Mutating a minibinder against a Roadblock/LAMTOR2 domain protein

The target is a Roadblock/LAMTOR2 domain-containing protein from Nitrososphaerota.

Target sequence: MGESKDDFLESFCKGVLEKDHFIRFAGISNHFGHLIATAYRKDLVPLMTHEETARYAVQAAIRAATRETFETKIGELQFSISRYGRLVRATIPIKSSGKNKFLLLLSFDVDAEADSIINKKILPYIAENKDYFM

Starting minibinder: MNQKQAILFALKSLLSRPEDVKDSKQLDFFFSVIKEDNKDNGLSEELLDSFEKSVKDIVKSNNKEKAKKLAEEVKKLI

Structure prediction before any mutation:
Amino acid sequence: MGESKDDFLESFCKGVLEKDHFIRFAGISNHFGHLIATAYRKDLVPLMTHEETARYAVQAAIRAATRETFETKIGELQFSISRYGRLVRATIPIKSSGKNKFLLLLSFDVDAEADSIINKKILPYIAENKDYFM
Amino acid sequence: MNQKQAILFALKSLLSRPEDVKDSKQLDFFFSVIKEDNKDNGLSEELLDSFEKSVKDIVKSNNKEKAKKLAEEVKKLI
């Protein structure tokens, strides 16, 4: 059962990469930033080491936790995007049972239309698979 | 929102689902990141060490009542 869930999350990350060629990396963490599954674009030389990515995931969870404090007033946090000089990152909470149980962590090529890719391709893919996150 | 508050909200979030911690190494890594982020501008090192010990005990015992009580104490510091 646990292995079946981890297999799903790994396949989900690979599926995210297939949604758009500008996506460099997809990772799923739990609510406190422990990376459960990751996938990198084929032939990519990552800009960050595995340890750096793992630390980033914890930091992304910390940032998500602070942003979520206002959800009762301004609505659910849908995603956040951070533009760097060499890539674009995004964090997308995936809710389970009314709480954010997972975070989807993305990186894009710097020239990507990240907001559009997320809205048109990634959010629908998450919605299609939402029952499997529970 | 300052770094102290961000760390406290993250602790509160972790404590909302202690059953999601599958391995003590996950907590070690989580707290290593928090302690590095906290340097010079955050919570006392002694307080963070106390939180770490309490969280590890809660996870090991799977004690949801203690998790809720600690989360309320964390909330008071925000």

All structures and binding effects described here are computed predictions, not measurements.

The first variant changes the binder's Leu14 to Trp, Phe29 to Ser and Val33 to Gln. Leu14, in helix 1, lies against target Phe32 and makes a backbone hydrogen bond to target His31. In helix 2, Phe29 and Val33 cover target Arg55 and Val58, with Phe29 also reaching Ala54. Computed binding goes down sharply, and the starting design remains the baseline. The variant cannot be placed reliably on the target. Putting polar groups on a hydrophobic face is a plausible cause, but the bulky tryptophan could also contribute.

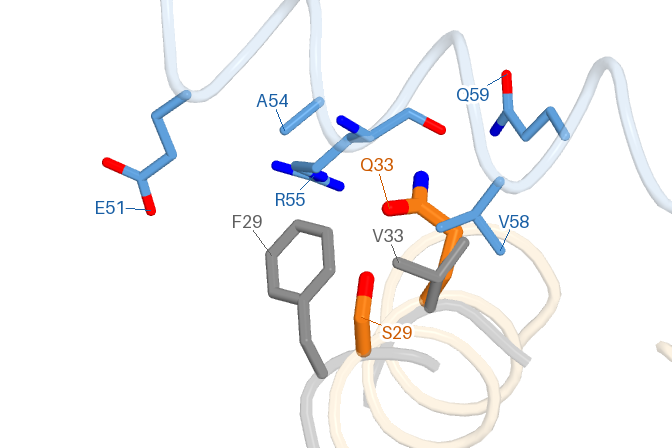
Binder Val33 to Gln and Phe29 to Ser near target Ala54, Arg55 and Val58, with old side chains gray, new ones orange and target residues blue. In every panel, a dashed line is a polar contact in that particular model; the text follows the consensus of the predictions, so the two can differ.

Next, the binder takes Ala10 to Leu, Leu14 to Met and Arg17 to His. Ala10 and Leu14 rest on target Ile62 and Phe32 respectively, while Arg17, in the loop after helix 1, sits near the like charge of target Lys101. The predicted effect is negative. Leu10 extends to target Ala65, Met14 loses the backbone bond to target His31, and His17 has no lasting partner. Binder Phe9 also leaves target Ala65 and Thr66, suggesting that helix 1 shifts, perhaps to accommodate the leucine.

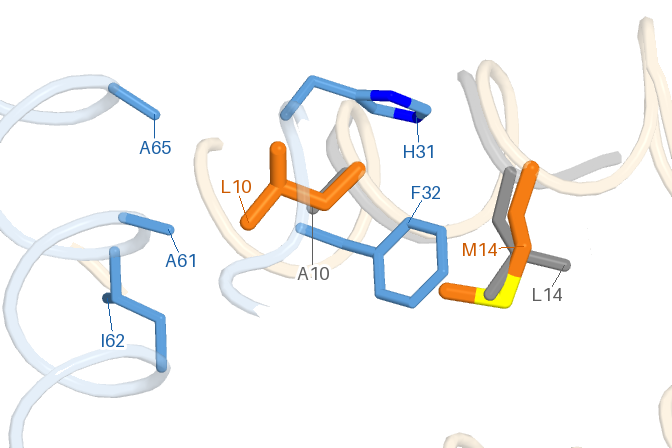
Binder Ala10 to Leu and Leu14 to Met near target Phe32, Ile62 and Ala65, with the old binder overlaid on the new pose.

Binder Ser13 to Ala alters a helix 1 residue whose backbone hydrogen-bonds to target His31. Computed binding goes down. Alanine keeps that bond, so the contacts do not explain the loss, although a polar side chain may be useful here.

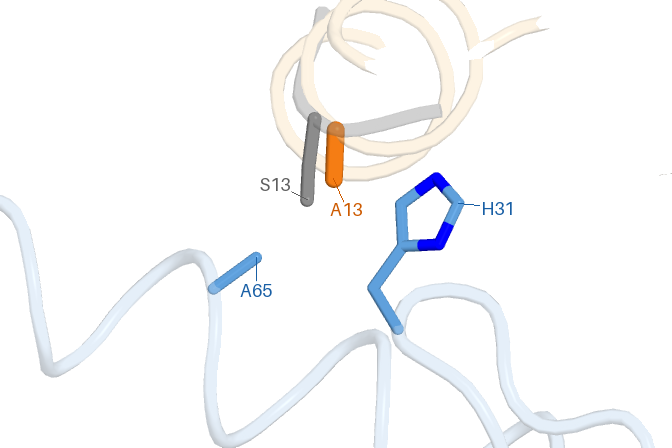
Binder Ser13 to Ala beside target His31 and Ala65.

Another variant combines Met1 to Asn, Ala10 to Phe and Arg17 to Asn. In the baseline, these binder residues lie on target Thr66, on Ile62 and near Lys101, respectively. The predicted effect is strongly negative. Neither asparagine holds a contact, while Phe10 spreads over target Phe32, Ala61, Ile62 and Ala65. The hydrogen bonds from binder Leu14 to target His31 and from binder Asp37 to target Gln59 disappear as others form. The ring may force the binder to settle differently, though its effect is not isolated.

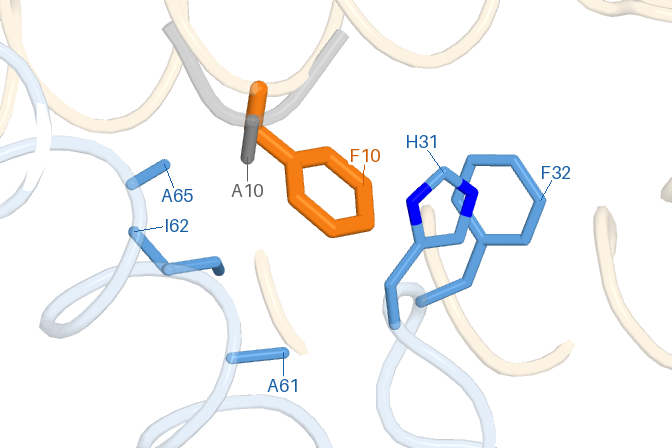
Binder Ala10 to Phe among target Phe32, Ala61, Ile62 and Ala65.

Binder Ala10 to Leu and Ser13 to Ala are then tried with Val33 to Thr. The original residues meet the target at Ile62, at His31, and at Arg55 and Val58, respectively. Computed binding drops a long way. Leu10 adds contact with target Phe32 and Ala61, but Thr33 keeps only Val58. Binder Phe9 comes off target Thr66 and Thr69, and binder Leu14 loses its backbone bond. Bulk at position 10 again seems to cost its neighbours their contacts, and Ser13 to Ala is already unfavorable alone.

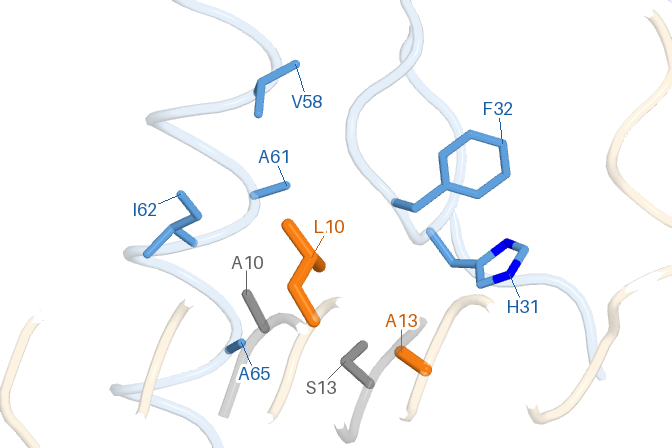
Binder Ala10 to Leu and Ser13 to Ala near target His31, Phe32, Ala61 and Ile62.

The next binder mutations are Ser13 to Asn, Phe30 to Tyr and Phe51 to Leu. Ser13 has its backbone bond to target His31, Phe30 in helix 2 lies against target Phe32 and Val58, and Phe51 in helix 3 makes no persistent target contact. Computed binding goes up, and all three mutations enter the baseline. Asn13 keeps the original bond, adds one to the backbone of target His31 and touches target Ala65. Tyr30 retains the old ring's partners, Leu51 stays out of the interface, and binder Arg17 gains a hydrogen bond to target Asn100. The asparagine amide is an appealing explanation, but the credit cannot be divided among the three.

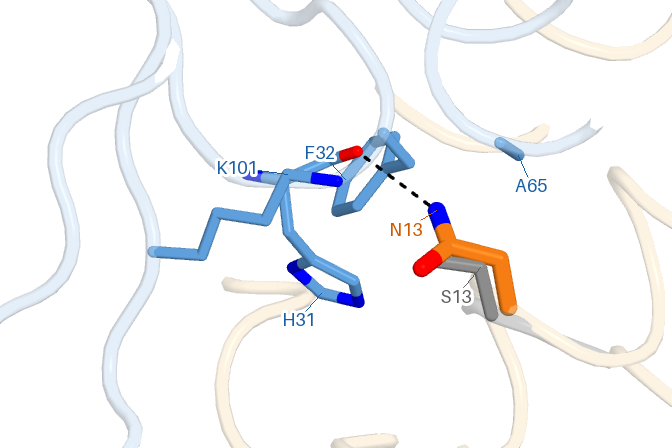
Binder Ser13 to Asn beside target His31, Phe32 and Ala65.

In binder helix 2, Asp37 to Leu replaces a residue that hydrogen-bonds to target Gln59. The predicted effect is positive, and Leu37 is carried forward. The leucine gives up that bond and settles against target Ile62. A nonpolar side chain probably suits this patch better than a charged one, which is costly to strip of water.

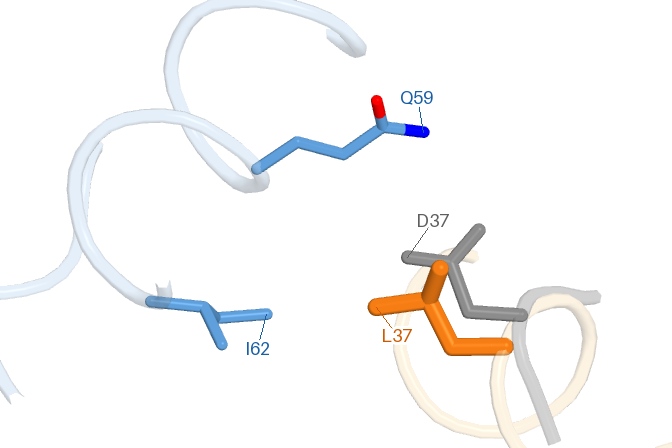
Binder Asp37 to Leu beside target Gln59 and Ile62.

On this baseline, the binder receives Phe9 to Leu, Val33 to Thr and Ile34 to Leu. Phe9 rests on target Thr69, Val33 covers target Arg55 and Val58, and Ile34 only grazes target Ile62. Computed binding is essentially unchanged, so none is kept. Leu9 meets target Thr66 and Thr69, Thr33 hydrogen-bonds to Arg55 while staying on Val58, and Leu34 closes on Ile62. These conservative replacements may simply trade one adequate fit for another.

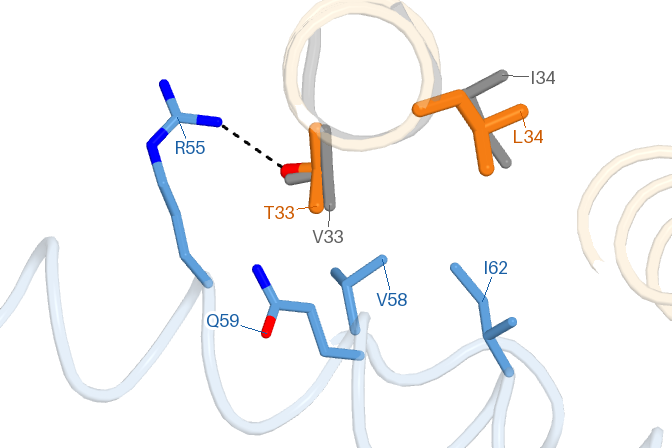
Binder Val33 to Thr and Ile34 to Leu facing target Arg55, Val58 and Ile62.

Binder Arg17 to Asn now comes alone, at a loop position that contacts target His31 and hydrogen-bonds to target Asn100. The predicted effect is neutral, and arginine stays. Asparagine still bonds to Asn100, which suggests that neither the length nor the charge of arginine is essential.

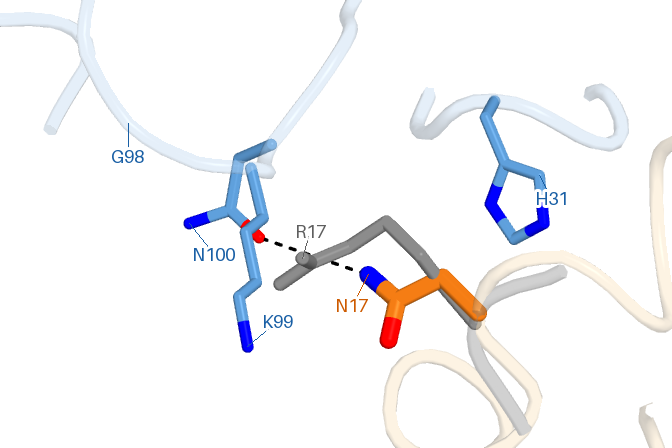
Binder Arg17 to Asn near target His31, Lys99 and Asn100.

Ala6 to Phe, Asp20 to Tyr and Glu36 to Ala follow together. Binder Ala6 is just within reach of target Ile62 and Thr66, and binder Glu36 of target Arg55, whereas Asp20, in the binder's loop, touches and hydrogen-bonds to target His31. Computed binding falls. Phe6 lies on target Ile62 and Arg63, Ala36 remains marginal, and Tyr20 meets target His31 and Asn100 without the hydrogen bond. Binder Arg17 loses Asn100, and binder Leu14 loses its bond to His31. The added packing probably fails to repay the disruption of this polar network.

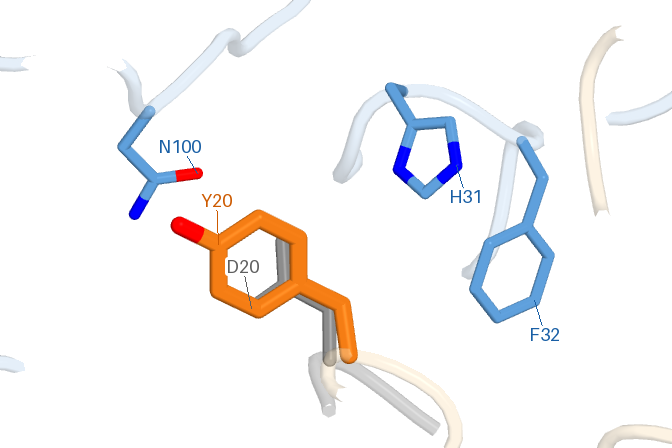
Binder Asp20 to Tyr near target His31, Phe32 and Asn100.

The next variant makes binder Met1 to His, Arg17 to Leu and Gln26 to Tyr. Met1 touches target Thr66, Arg17 engages target His31 and Asn100, and Gln26 in helix 2 leans on target His34. The predicted effect is large and negative. Tyr26 stays on His34 and bonds to the backbone of target Phe32, but His1 only brushes target Arg63 and Arg67, and Leu17 finds no stable partner. Binder Asn13 also loses its hold on target His31 and Ala65. Loosening around His31 is a likely cause, though no single mutation can be blamed.

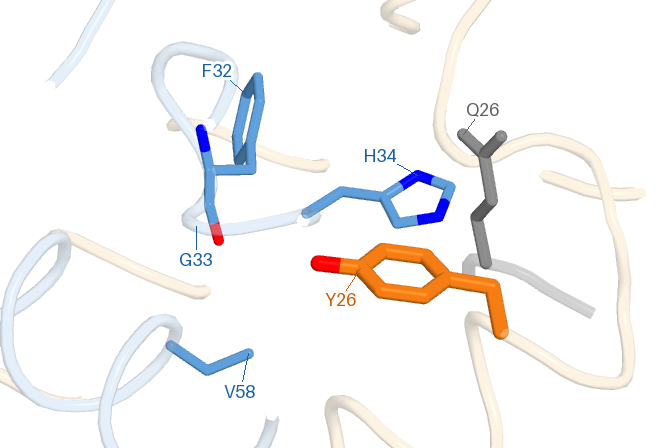
Binder Gln26 to Tyr beside target Phe32, Gly33 and His34.

Binder Ala6 to Pro changes a helix 1 residue at the fringe of target Ile62 and Thr66. Computed binding holds level, and the baseline stands. Proline is just as peripheral, although binder Met1 slips off Thr66. Proline often disrupts helices, so its tolerance here may reflect a position early in the helix.

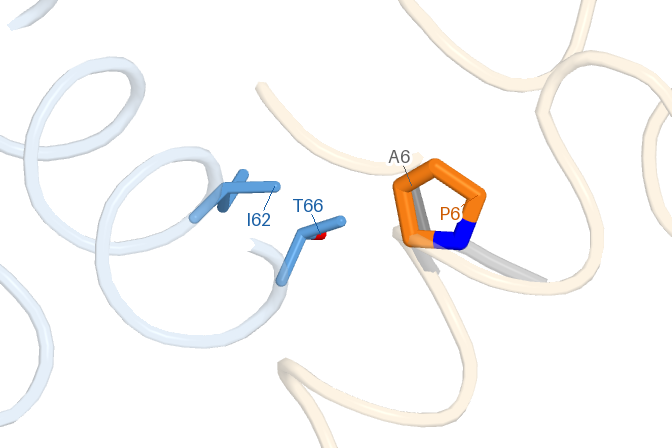
Binder Ala6 to Pro near target Ile62 and Thr66.

At the same lightly contacting site, the binder then takes Ala6 to Gln. There is no appreciable predicted effect, and alanine is retained. Glutamine reaches far enough to rest on target Thr66, but a flexible contact at the rim apparently adds little.

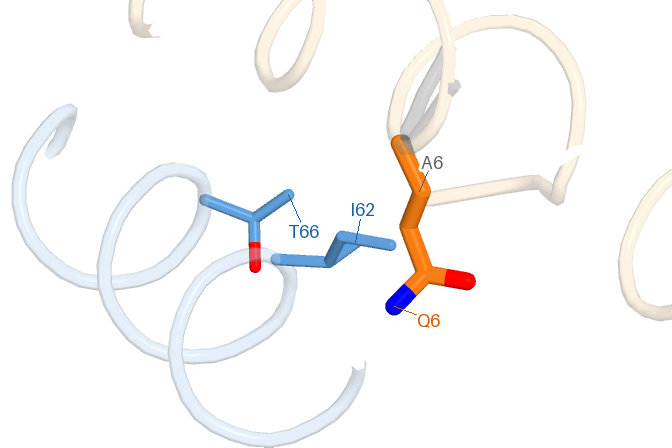
Binder Ala6 to Gln near target Ile62 and Thr66.

Ala6 to Arg, Asn13 to Tyr and Ser16 to Asp all fall in binder helix 1. Ala6 skims target Ile62 and Thr66, Ser16 skims target His31, and Asn13 bonds to His31 while touching target Ala65. Computed binding goes down steeply. Arg6 reaches Thr66, and Asp16 makes no sustained contact. Tyr13 gains hydrogen bonds to target Glu68 and Lys101 and keeps its own backbone bond, but lacks asparagine's bond to the His31 backbone. That close fit may be worth more than bonds to mobile charged side chains, though either new charge could also hurt.

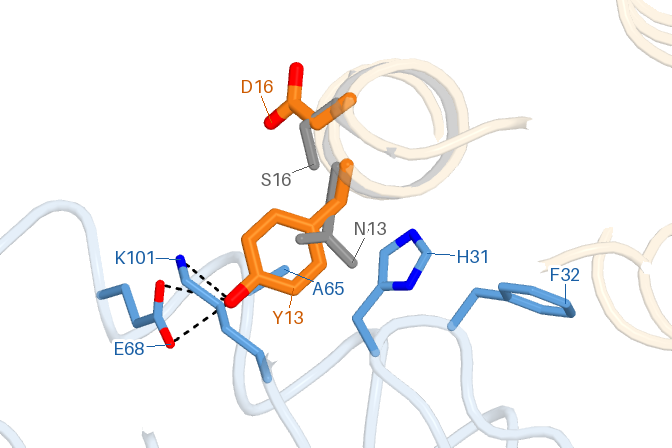
Binder Asn13 to Tyr and Ser16 to Asp near target His31, Ala65, Glu68 and Lys101.

Binder Ala10 to Gly removes the methyl group that sits on target Ile62. Computed binding rises, and Gly10 joins the baseline. Glycine itself hardly meets Ile62, but binder Phe9 now reaches target Thr66, binder Gln26 hydrogen-bonds to target His34, and binder Leu37 lies against target Gln59. Although glycine generally costs helix stability, here it probably lets the binder seat more snugly. That would fit the losses in every variant with leucine or phenylalanine at this position.

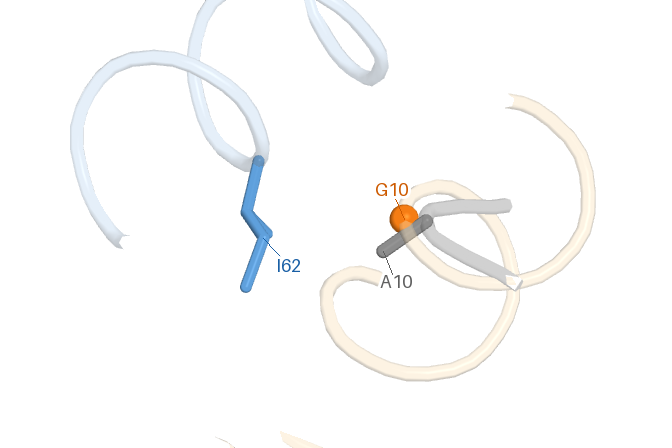
Binder Ala10 to Gly opposite target Ile62.

With Phe9 to His, the binder exchanges the ring that spans target Thr66 and Thr69. The predicted effect is negligible, and Phe9 remains. Histidine covers the same threonines, whose partly polar surface seems to accept either ring.

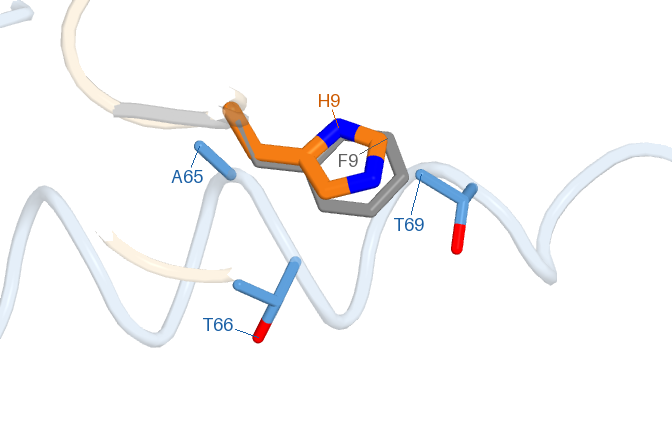
Binder Phe9 to His beside target Ala65, Thr66 and Thr69.

Binder Met1 to Leu, Gln26 to Ile and Leu37 to Lys are tested together. Met1 rests on target Thr66, Gln26 bonds to target His34, and Leu37 contacts target Gln59. Computed binding declines. Leu1 keeps Thr66, Ile26 touches target Phe32 and His34 without a hydrogen bond, and Lys37 lies on target Ile62. Both the lost bond and the return of a charge beside Ile62 are plausible costs.

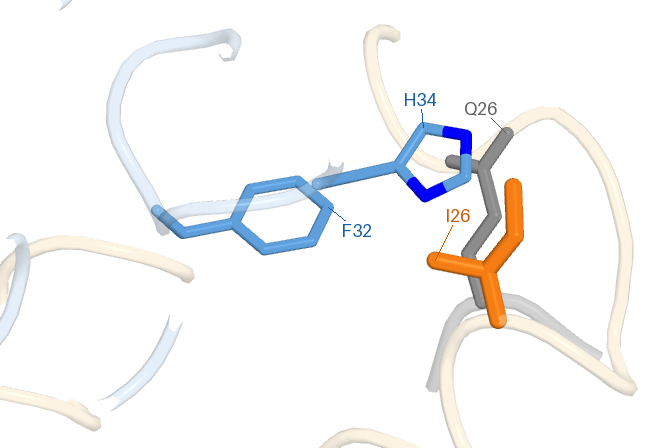
Binder Gln26 to Ile beside target Phe32 and His34.

Binder Gln26 to Arg changes only the residue that leans on and bonds to target His34. Here the predicted effect is negative. Arginine preserves both interactions, but binder Asp20 loses its hydrogen bond and packing with target His31. The longer, positive side chain may disturb the neighbouring binder loop.

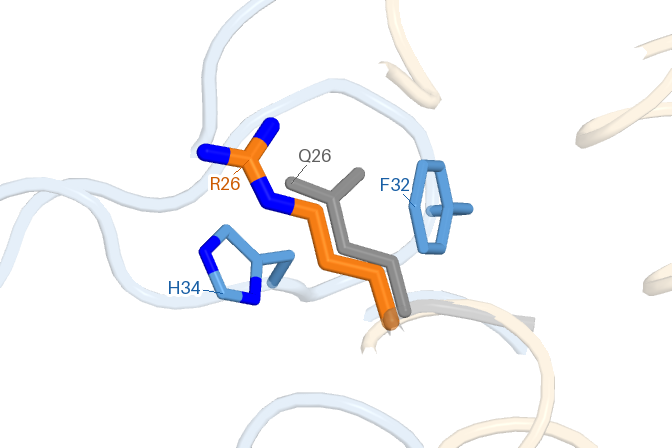
Binder Gln26 to Arg beside target Phe32 and His34.

Binder Leu14 to Phe enlarges the residue that lies on target Phe32 and bonds through its backbone to target His31. Computed binding stays about where it is, and leucine is kept. Phenylalanine maintains both interactions, so the site appears to have room for either hydrophobic side chain.

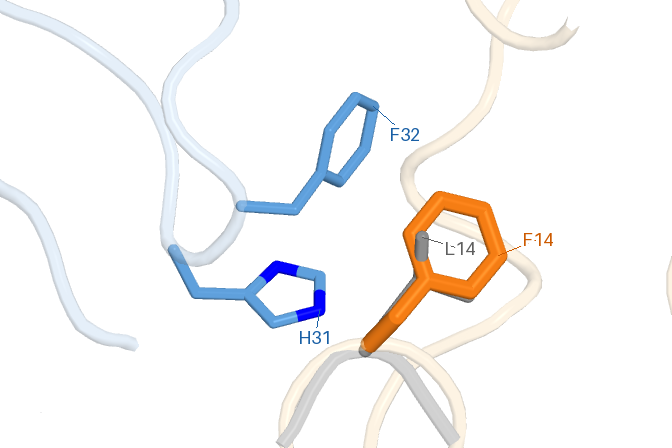
Binder Leu14 to Phe beside target His31 and Phe32.

The best design overall carries Ala10 to Gly, Ser13 to Asn, Phe30 to Tyr, Asp37 to Leu and Phe51 to Leu. Its computed binding is far above that of the start, and its interface is predicted with confidence.

Final minibinder: MNQKQAILFGLKNLLSRPEDVKDSKQLDFYFSVIKELNKDNGLSEELLDSLEKSVKDIVKSNNKEKAKKLAEEVKKLI

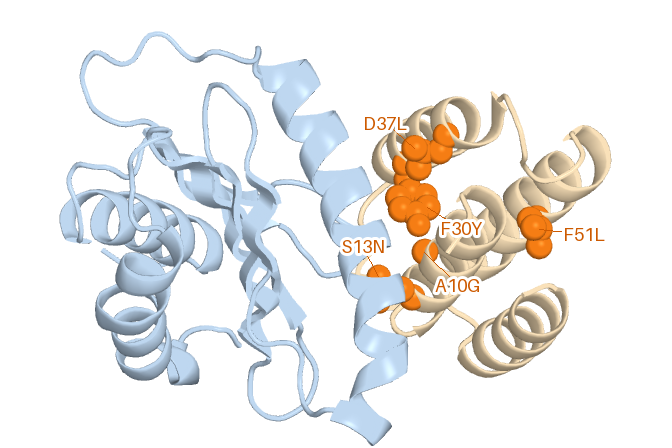
The final complex, with the target pale blue, the binder pale orange and side chains that differ from the start as orange spheres.

The predictions favor a binder that surrounds the target's His31 loop with well-placed polar groups. On the binder, that means Asn13 and Asp20 bonding to target His31, supported by the Leu14 backbone, Gln26 bonding to target His34, and arginine or asparagine at 17 reaching target Asn100. Target Phe32 is covered by hydrophobic or aromatic binder residues: leucine or phenylalanine at 14, Val21 and Tyr30.

Along the target helix, the favored design places binder Phe29, Tyr30 and Val33 over the patch formed by target Ala54, Arg55 and Val58. Binder Ser32 hydrogen-bonds to Arg55 and binder Glu36 forms a salt bridge with it, though neither is tested alone. The clearest predicted gains come from glycine at binder position 10, facing target Ile62, and nonpolar leucine at 37, beside target Gln59. Binder positions 6 and 9 appear more forgiving.

The predictions argue against alanine at binder position 13, arginine at 26 and aspartate at 37. From combined mutations only, they also caution against bulk at 10, tyrosine at 13 or 20, lysine at 37, and making 29 and 33 polar together. Above all, they disfavor extra contacts that come at the expense of the hydrogen bonds around target His31.